Biochemist: The target is a bacterial plasmid stabilization system protein: MNYRVVFSSQAQEQLVELYRYIAEAASHDVAAQYTDAIVSYCESLRTFPLRGTPRDDVRPGLRITNYRKRTVIAFAVDADMVSIIGIFYGGRDHEALLREGGGIA

The starting nanobody, numbered sequentially, is: EVQLVESGGGVVQPGGSLRLSCAASGFSLSSYLMAWYRQAAGIERELIASIANRVLIKYVDSVKGRFTISRDNSENTMYLQMNSLRAEDTGLYYCARIDVFTDEADYWGQGTLVTVSS

The two are predicted to dock like this:
Amino acid sequence: MNYRVVFSSQAQEQLVELYRYIAEAASHDVAAQYTDAIVSYCESLRTFPLRGTPRDDVRPGLRITNYRKRTVIAFAVDADMVSIIGIFYGGRDHEALLREGGGIA
Amino acid sequence: EVQLVESGGGVVQPGGSLRLSCAASGFSLSSYLMAWYRQAAGIERELIASIANRVLIKYVDSVKGRFTISRDNSENTMYLQMNSLRAEDTGLYYCARIDVFTDEADYWGQGTLVTVSS
Repeated sequence: MNYRVVFSSQAQEQLVELYRYIAEAASHDVAAQYTDAIVSYCESLRTFPLRGTPRDDVRPGLRITNYRKRTVIAFAVDADMVSIIGIFYGGRDHEALLREGGGIA
Repeated sequence: EVQLVESGGGVVQPGGSLRLSCAASGFSLSSYLMAWYRQAAGIERELIASIANRVLIKYVDSVKGRFTISRDNSENTMYLQMNSLRAEDTGLYYCARIDVFTDEADYWGQGTLVTVSS
């Protein structure tokens, strides 16, 4: 079964912020490679969307997975859609941010 | 050396379509925020579309739904598919590489002319 993978406006803003951070810390090439890898990983959820850990205790319907050790991907699965709710890099407190209103636009 | 070369401009009737190309050399366009601007006579260049990857694509309202920005990383080329063209779309079209820290273009192409007239 194939799901559609969509990125929330919050997730899109977080990708831009991450790109800028890596571009300053390393290079544009490294920033592009890393953010493209995250996008590809998120899109892979279309075939196996129930991976990761359910976190209904944080927010109803929430699931969390990691891309490598430093990136937390928050998502939800609805009917035929996987919604990428947030992309949290570098030990940011994703639980607090996800509880504070969900940030979904 | 960084170069951007636009092509594909021409004369087209209202409601018609054109596809612009921007060939990049001296850098990998997949690693940068890229954009299309247009300039009508007597007016400053305006940003109309930008792309960093398949998720990060933006358009100004006046072209949204009519224009599609895309790129082919294997050919190091960016495209602008322009459909349902209007007289107001007439102008010089430039591709640009955007400095993500200043949000300003740091390299420009020479421009390609699009004329929408009957």

Structural biologist: All structures and binding outcomes here are predictions from scored interface models, not measurements.

Biochemist: What do the nanobody replacements Y32N in CDR1 and V100F in CDR3 do?

Structural biologist: Together they are predicted to impair binding. Originally, Y32 rests against target H28, while V100 touches target Y19 and hydrogen-bonds through its backbone to target R20. The mutant cannot be placed reliably, so its contacts are unknown.

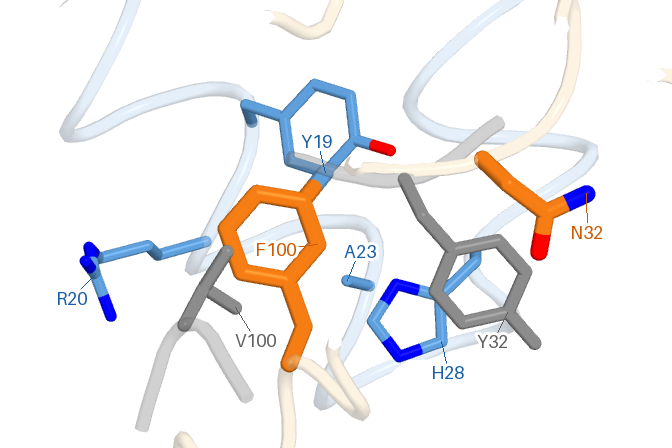
Y32N and V100F near target Y19, R20, A23 and H28, with old side chains gray, new ones orange and target residues blue. In every panel, a dashed line is a polar contact in that particular model; the discussion ignores those that don't recur across predictions.

Biochemist: And Y32Q with V100Q?

Structural biologist: This mutant is inferior by the score. Polar glutamines may pack less well than a ring and a compact hydrophobe, but its pose is uncertain and neither replacement can be singled out.

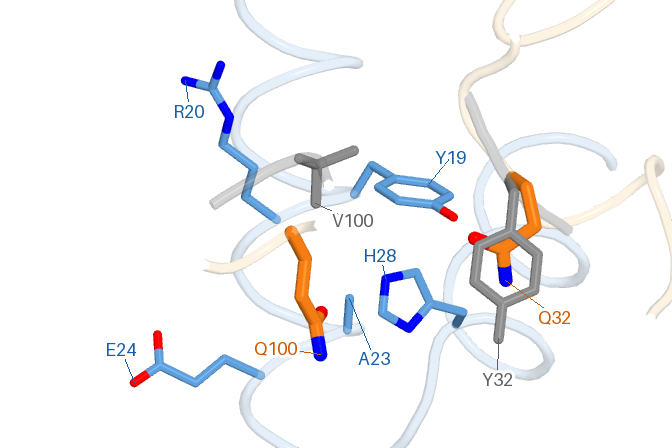
Y32Q and V100Q overlaid on the baseline pose, near target Y19, R20 and H28.

Biochemist: What about R54Y in CDR2?

Structural biologist: It is expected to hurt badly. R54 lies against target V39 and E43, hydrogen-bonding to S40 and forming a salt bridge with E43. No dependable pose emerges, but tyrosine lacks the charge for that bridge.

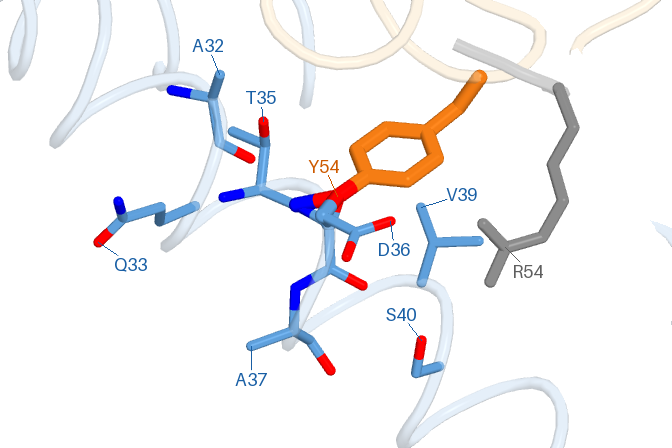
R54Y near target D36, V39 and S40.

Biochemist: And N53S next door?

Structural biologist: It is predicted to impair binding. N53 only grazes target T35, D36 and V39, and the mutant's placement is unclear, so contacts don't explain this.

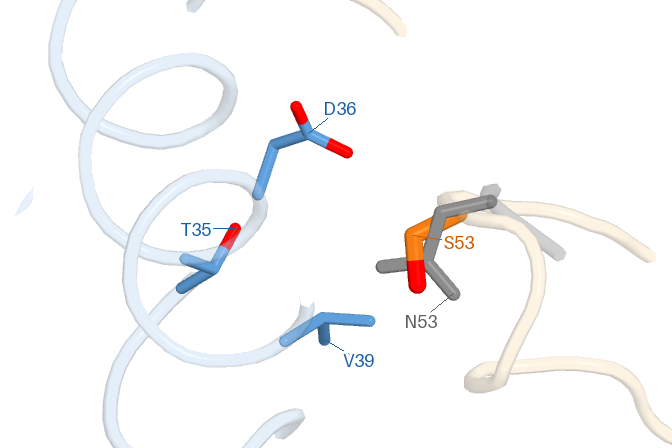
N53S near target T35, D36 and V39.

Biochemist: How does Y32H fare?

Structural biologist: By the score, it is inferior. The smaller, more polar ring may cover target H28 less well, though the model is too uncertain to show that.

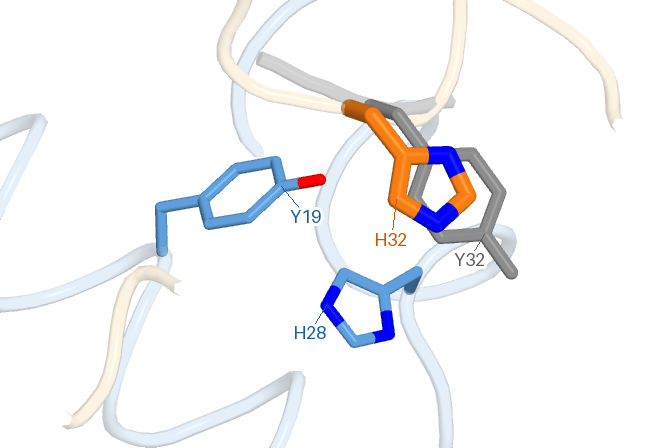
Y32H near target Y19 and H28.

Biochemist: What about L56V in CDR2?

Structural biologist: It is predicted to improve binding greatly and becomes the baseline. Leucine contacts target Q12 and V16; valine keeps both and adds L15. The shorter side chain may sit more snugly against that helix.

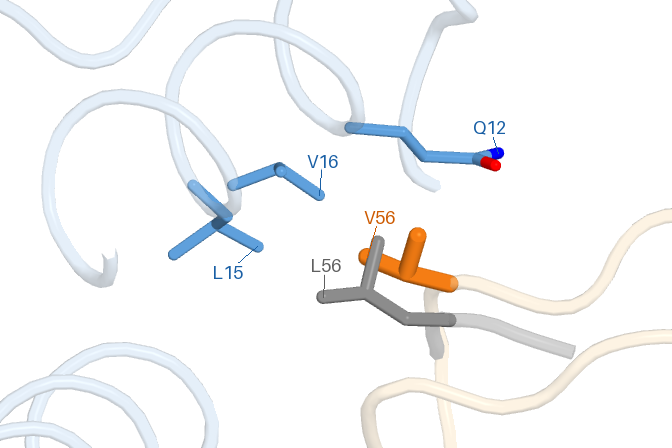
L56V near target Q12, L15 and V16.

Biochemist: And Y32L with R54K?

Structural biologist: The pair is far inferior by the score, with no trustworthy pose. Leucine removes the ring beside target H28. Lysine keeps the charge but may not span target S40 and E43 as arginine's broad tip does. Either could be responsible.

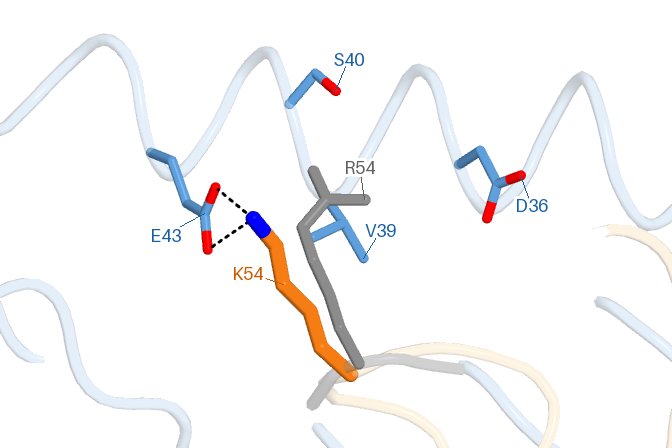
R54K near target D36, V39, S40 and E43.

Biochemist: What does F101H in CDR3 do?

Structural biologist: It is expected to hurt severely. F101 lies across target R20, A23 and E24. Histidine's contacts are unresolved, but its polarity plausibly suits the nonpolar parts of those side chains poorly.

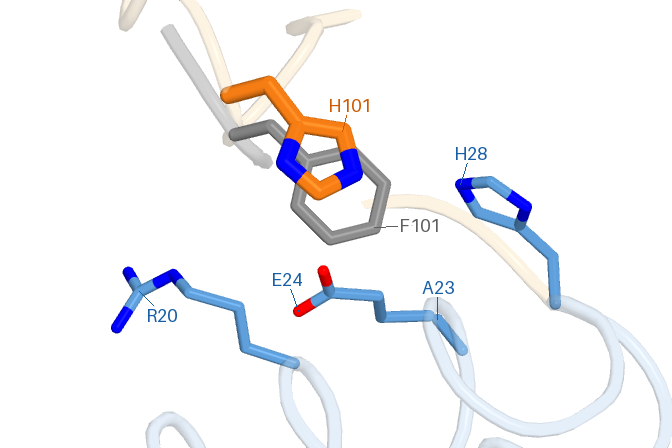
F101H overlaid on the baseline pose, near target R20, A23 and E24.

Biochemist: And S30G in CDR1 with E104K in CDR3?

Structural biologist: This mutant is superior by the score, and both replacements carry forward. Before and after, position 30 just brushes target A32 and position 104 makes no lasting contact, so the gain is unexplained.

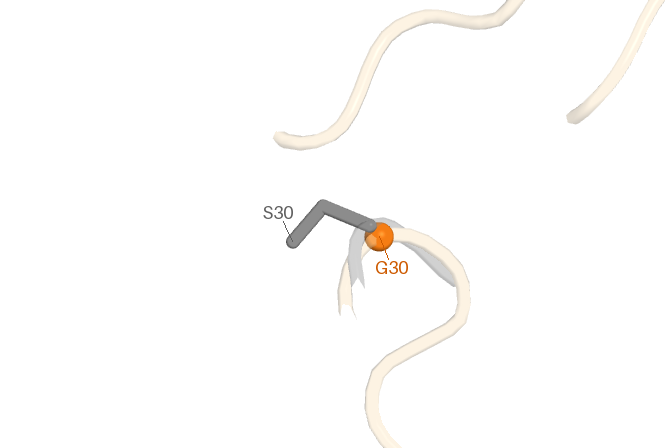
S30G, with no target residue close enough to draw.

Biochemist: What about A52L in CDR2?

Structural biologist: It is expected to help and joins the baseline. Alanine has no consistent partner, whereas leucine reaches target V16 and Y19, probably filling a hydrophobic gap. Binder V55 also gains contact with target Q12 and L15.

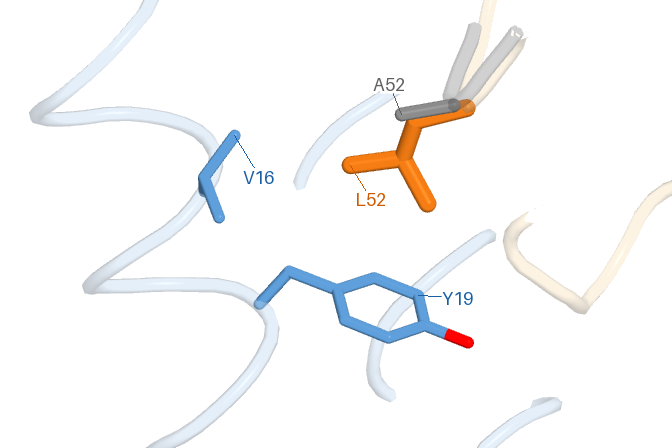
A52L near target V16 and Y19.

Biochemist: How does D103E in CDR3 compare?

Structural biologist: Predicted binding is essentially unchanged, so the baseline stays. Both acids form a salt bridge with target R20, suggesting that the extra length is tolerated.

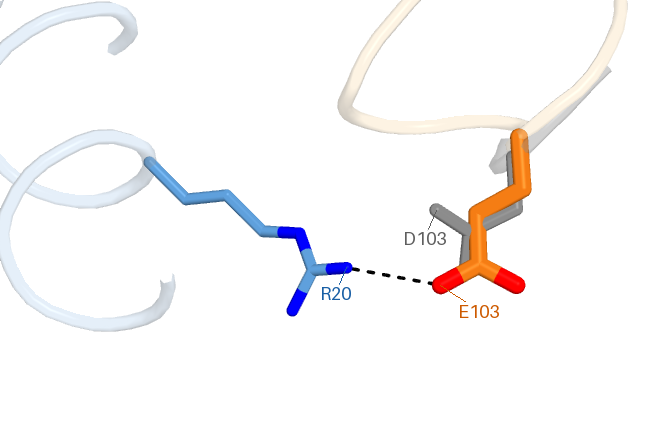
D103E near target R20.

Biochemist: And N53I?

Structural biologist: It is predicted to impair binding sharply. Asparagine skims target T35 and V39; isoleucine presses against A32 and D36. Binder V56 gains a backbone hydrogen bond to target Q12, and binder I57 meets Q12 and V16. However, binder S31 loses its hydrogen bond and packing with target D29, and binder V55 leaves Q12. Isoleucine may shift the nanobody, costing more than the new contacts repay.

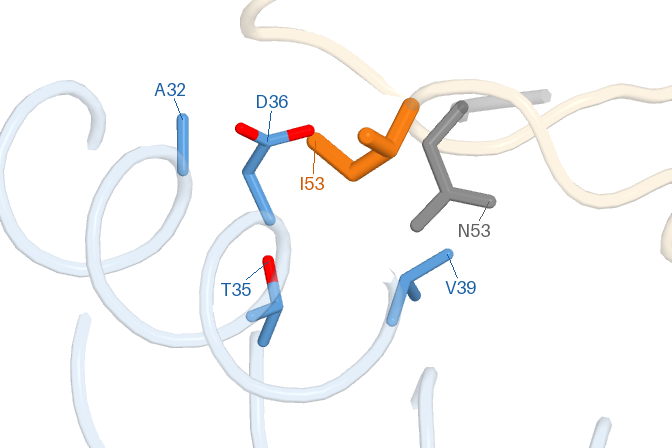
N53I near target A32, T35, D36 and V39.

Biochemist: What does V100F do alone?

Structural biologist: It is expected to hurt. Valine nestles against target Y19 and R20, with a backbone hydrogen bond to R20. Phenylalanine retains only the R20 packing, perhaps because its bulk displaces the loop.

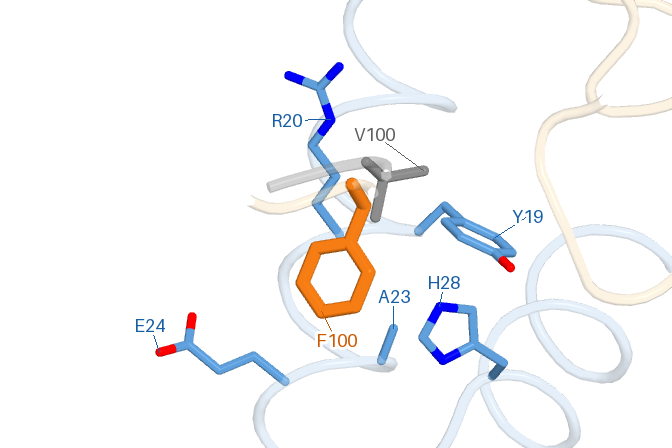
V100F near target Y19, R20, A23, E24 and H28.

Biochemist: What about V56L with D103E?

Structural biologist: The mutant is about level by the score, and neither replacement is kept. The salt bridge to target R20 persists, and leucine now touches target Q12, L15 and V16, as valine does. Binder L52 loses target V16, and binder V55 loses target Q12 and L15. Valine's earlier advantage may therefore depend on the surrounding sequence.

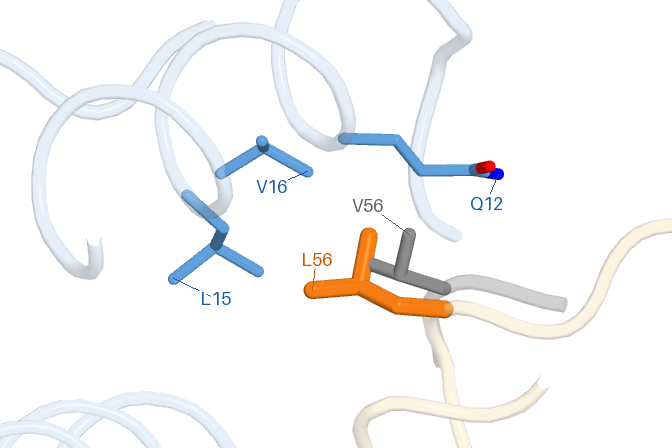
V56L near target Q12, L15 and V16.

Biochemist: And L52V?

Structural biologist: That is inferior by the score. Leucine spans target V16 and Y19, while valine scarcely reaches V16. As with alanine, the side chain seems too short.

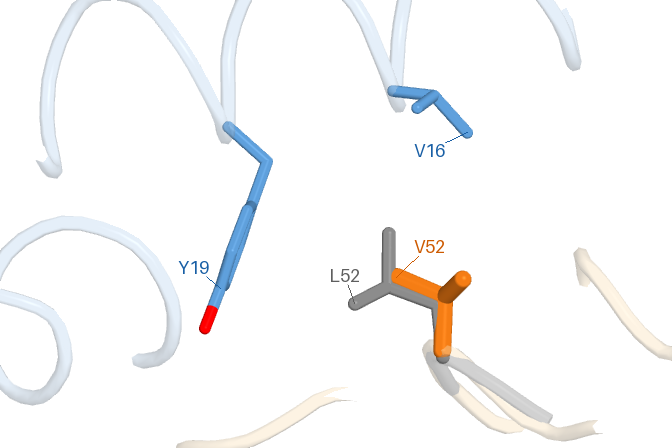
L52V near target V16 and Y19.

Biochemist: How does V56Q fare?

Structural biologist: It is predicted to impair binding. Glutamine keeps contact with target Q12 and V16 and hydrogen-bonds to Q12's backbone, but gives up L15. Binder L52 and V55 lose the same contacts as in the roughly neutral V56L double mutant, so glutamine's polarity or its own missing L15 contact is the likelier cause.

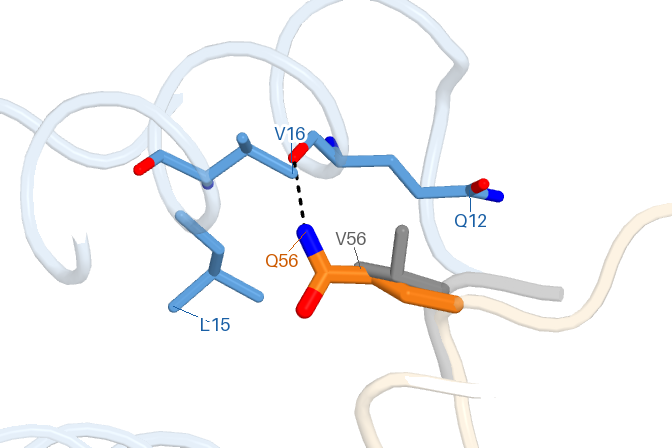
V56Q near target Q12, L15 and V16.

Biochemist: What about R54M with V55F?

Structural biologist: Together they are expected to hurt. Methionine touches target V39 and E43 but forfeits the S40 hydrogen bond and E43 salt bridge. Phenylalanine keeps target F7 and V39, trading Q12 and L15 for V5 and E43, and binder V56 loses target V16. The lost polar bonds may matter, but the replacements' effects cannot be separated.

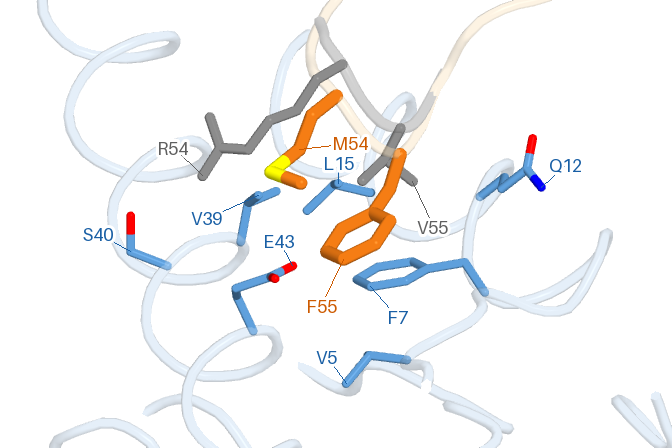
R54M and V55F near target V5, F7, V39, S40 and E43.

Biochemist: And L33W in CDR1?

Structural biologist: It makes little difference by the score, so leucine stays. L33 lightly touches target Y19, whereas tryptophan leans on target V16. An added contact need not improve predicted binding.

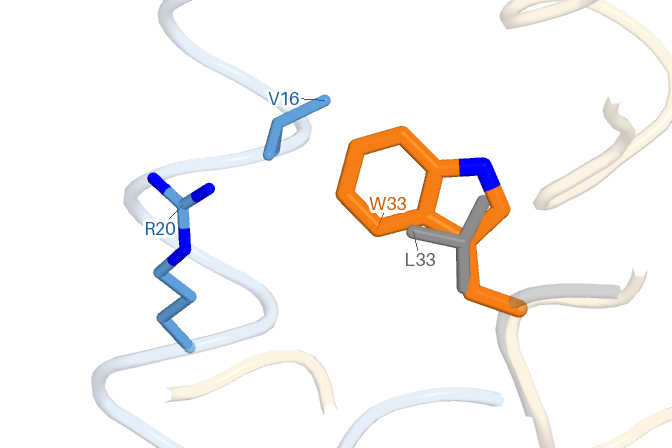
L33W near target V16 and R20.

Biochemist: What do S28T in CDR1 and V100D do?

Structural biologist: They are predicted to impair binding. Either residue at 28 only brushes target D29. Aspartate hydrogen-bonds to target H28 but loses valine's contacts with Y19 and R20, and binder F101 loses target A23. That points toward V100D without isolating it.

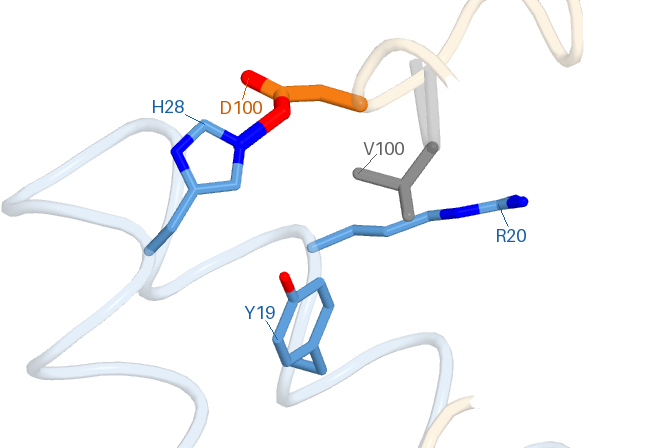
V100D near target Y19, R20 and H28.

Biochemist: Which design comes out best overall?

Structural biologist: The one carrying S30G, A52L, L56V and E104K, which has a confidently modelled interface and is far superior to the start by the score: EVQLVESGGGVVQPGGSLRLSCAASGFSLGSYLMAWYRQAAGIERELIASILNRVVIKYVDSVKGRFTISRDNSENTMYLQMNSLRAEDTGLYYCARIDVFTDKADYWGQGTLVTVSS

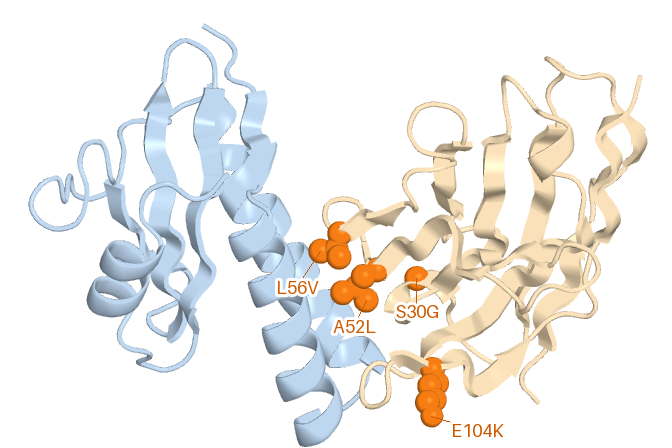
The final complex, with the target pale blue, the binder pale orange and side chains that differ from the start as orange spheres.

Biochemist: So what does this target want from a binder?

Structural biologist: The predictions favor a hydrophobic CDR2 patch: leucine at 52 to reach target V16 and Y19, and valines at 55 and 56 to cover target F7, Q12, L15, V16 and V39, though leucine at 56 can serve in some settings. Beside them, arginine at 54 engages target S40 and E43, and asparagine is preferred at 53.

In CDR3, they favor compact V100 against target Y19 and R20, aromatic F101 across target R20, A23 and E24, and an acid at 103 to pair with R20. In CDR1, S31 hydrogen-bonds to target Y19 and D29, and Y32 covers target H28.

They argue against replacing the binder's N53, R54 or Y32, shortening its residue 52, adding bulk at 100, or putting polar side chains at 56, 100 or 101.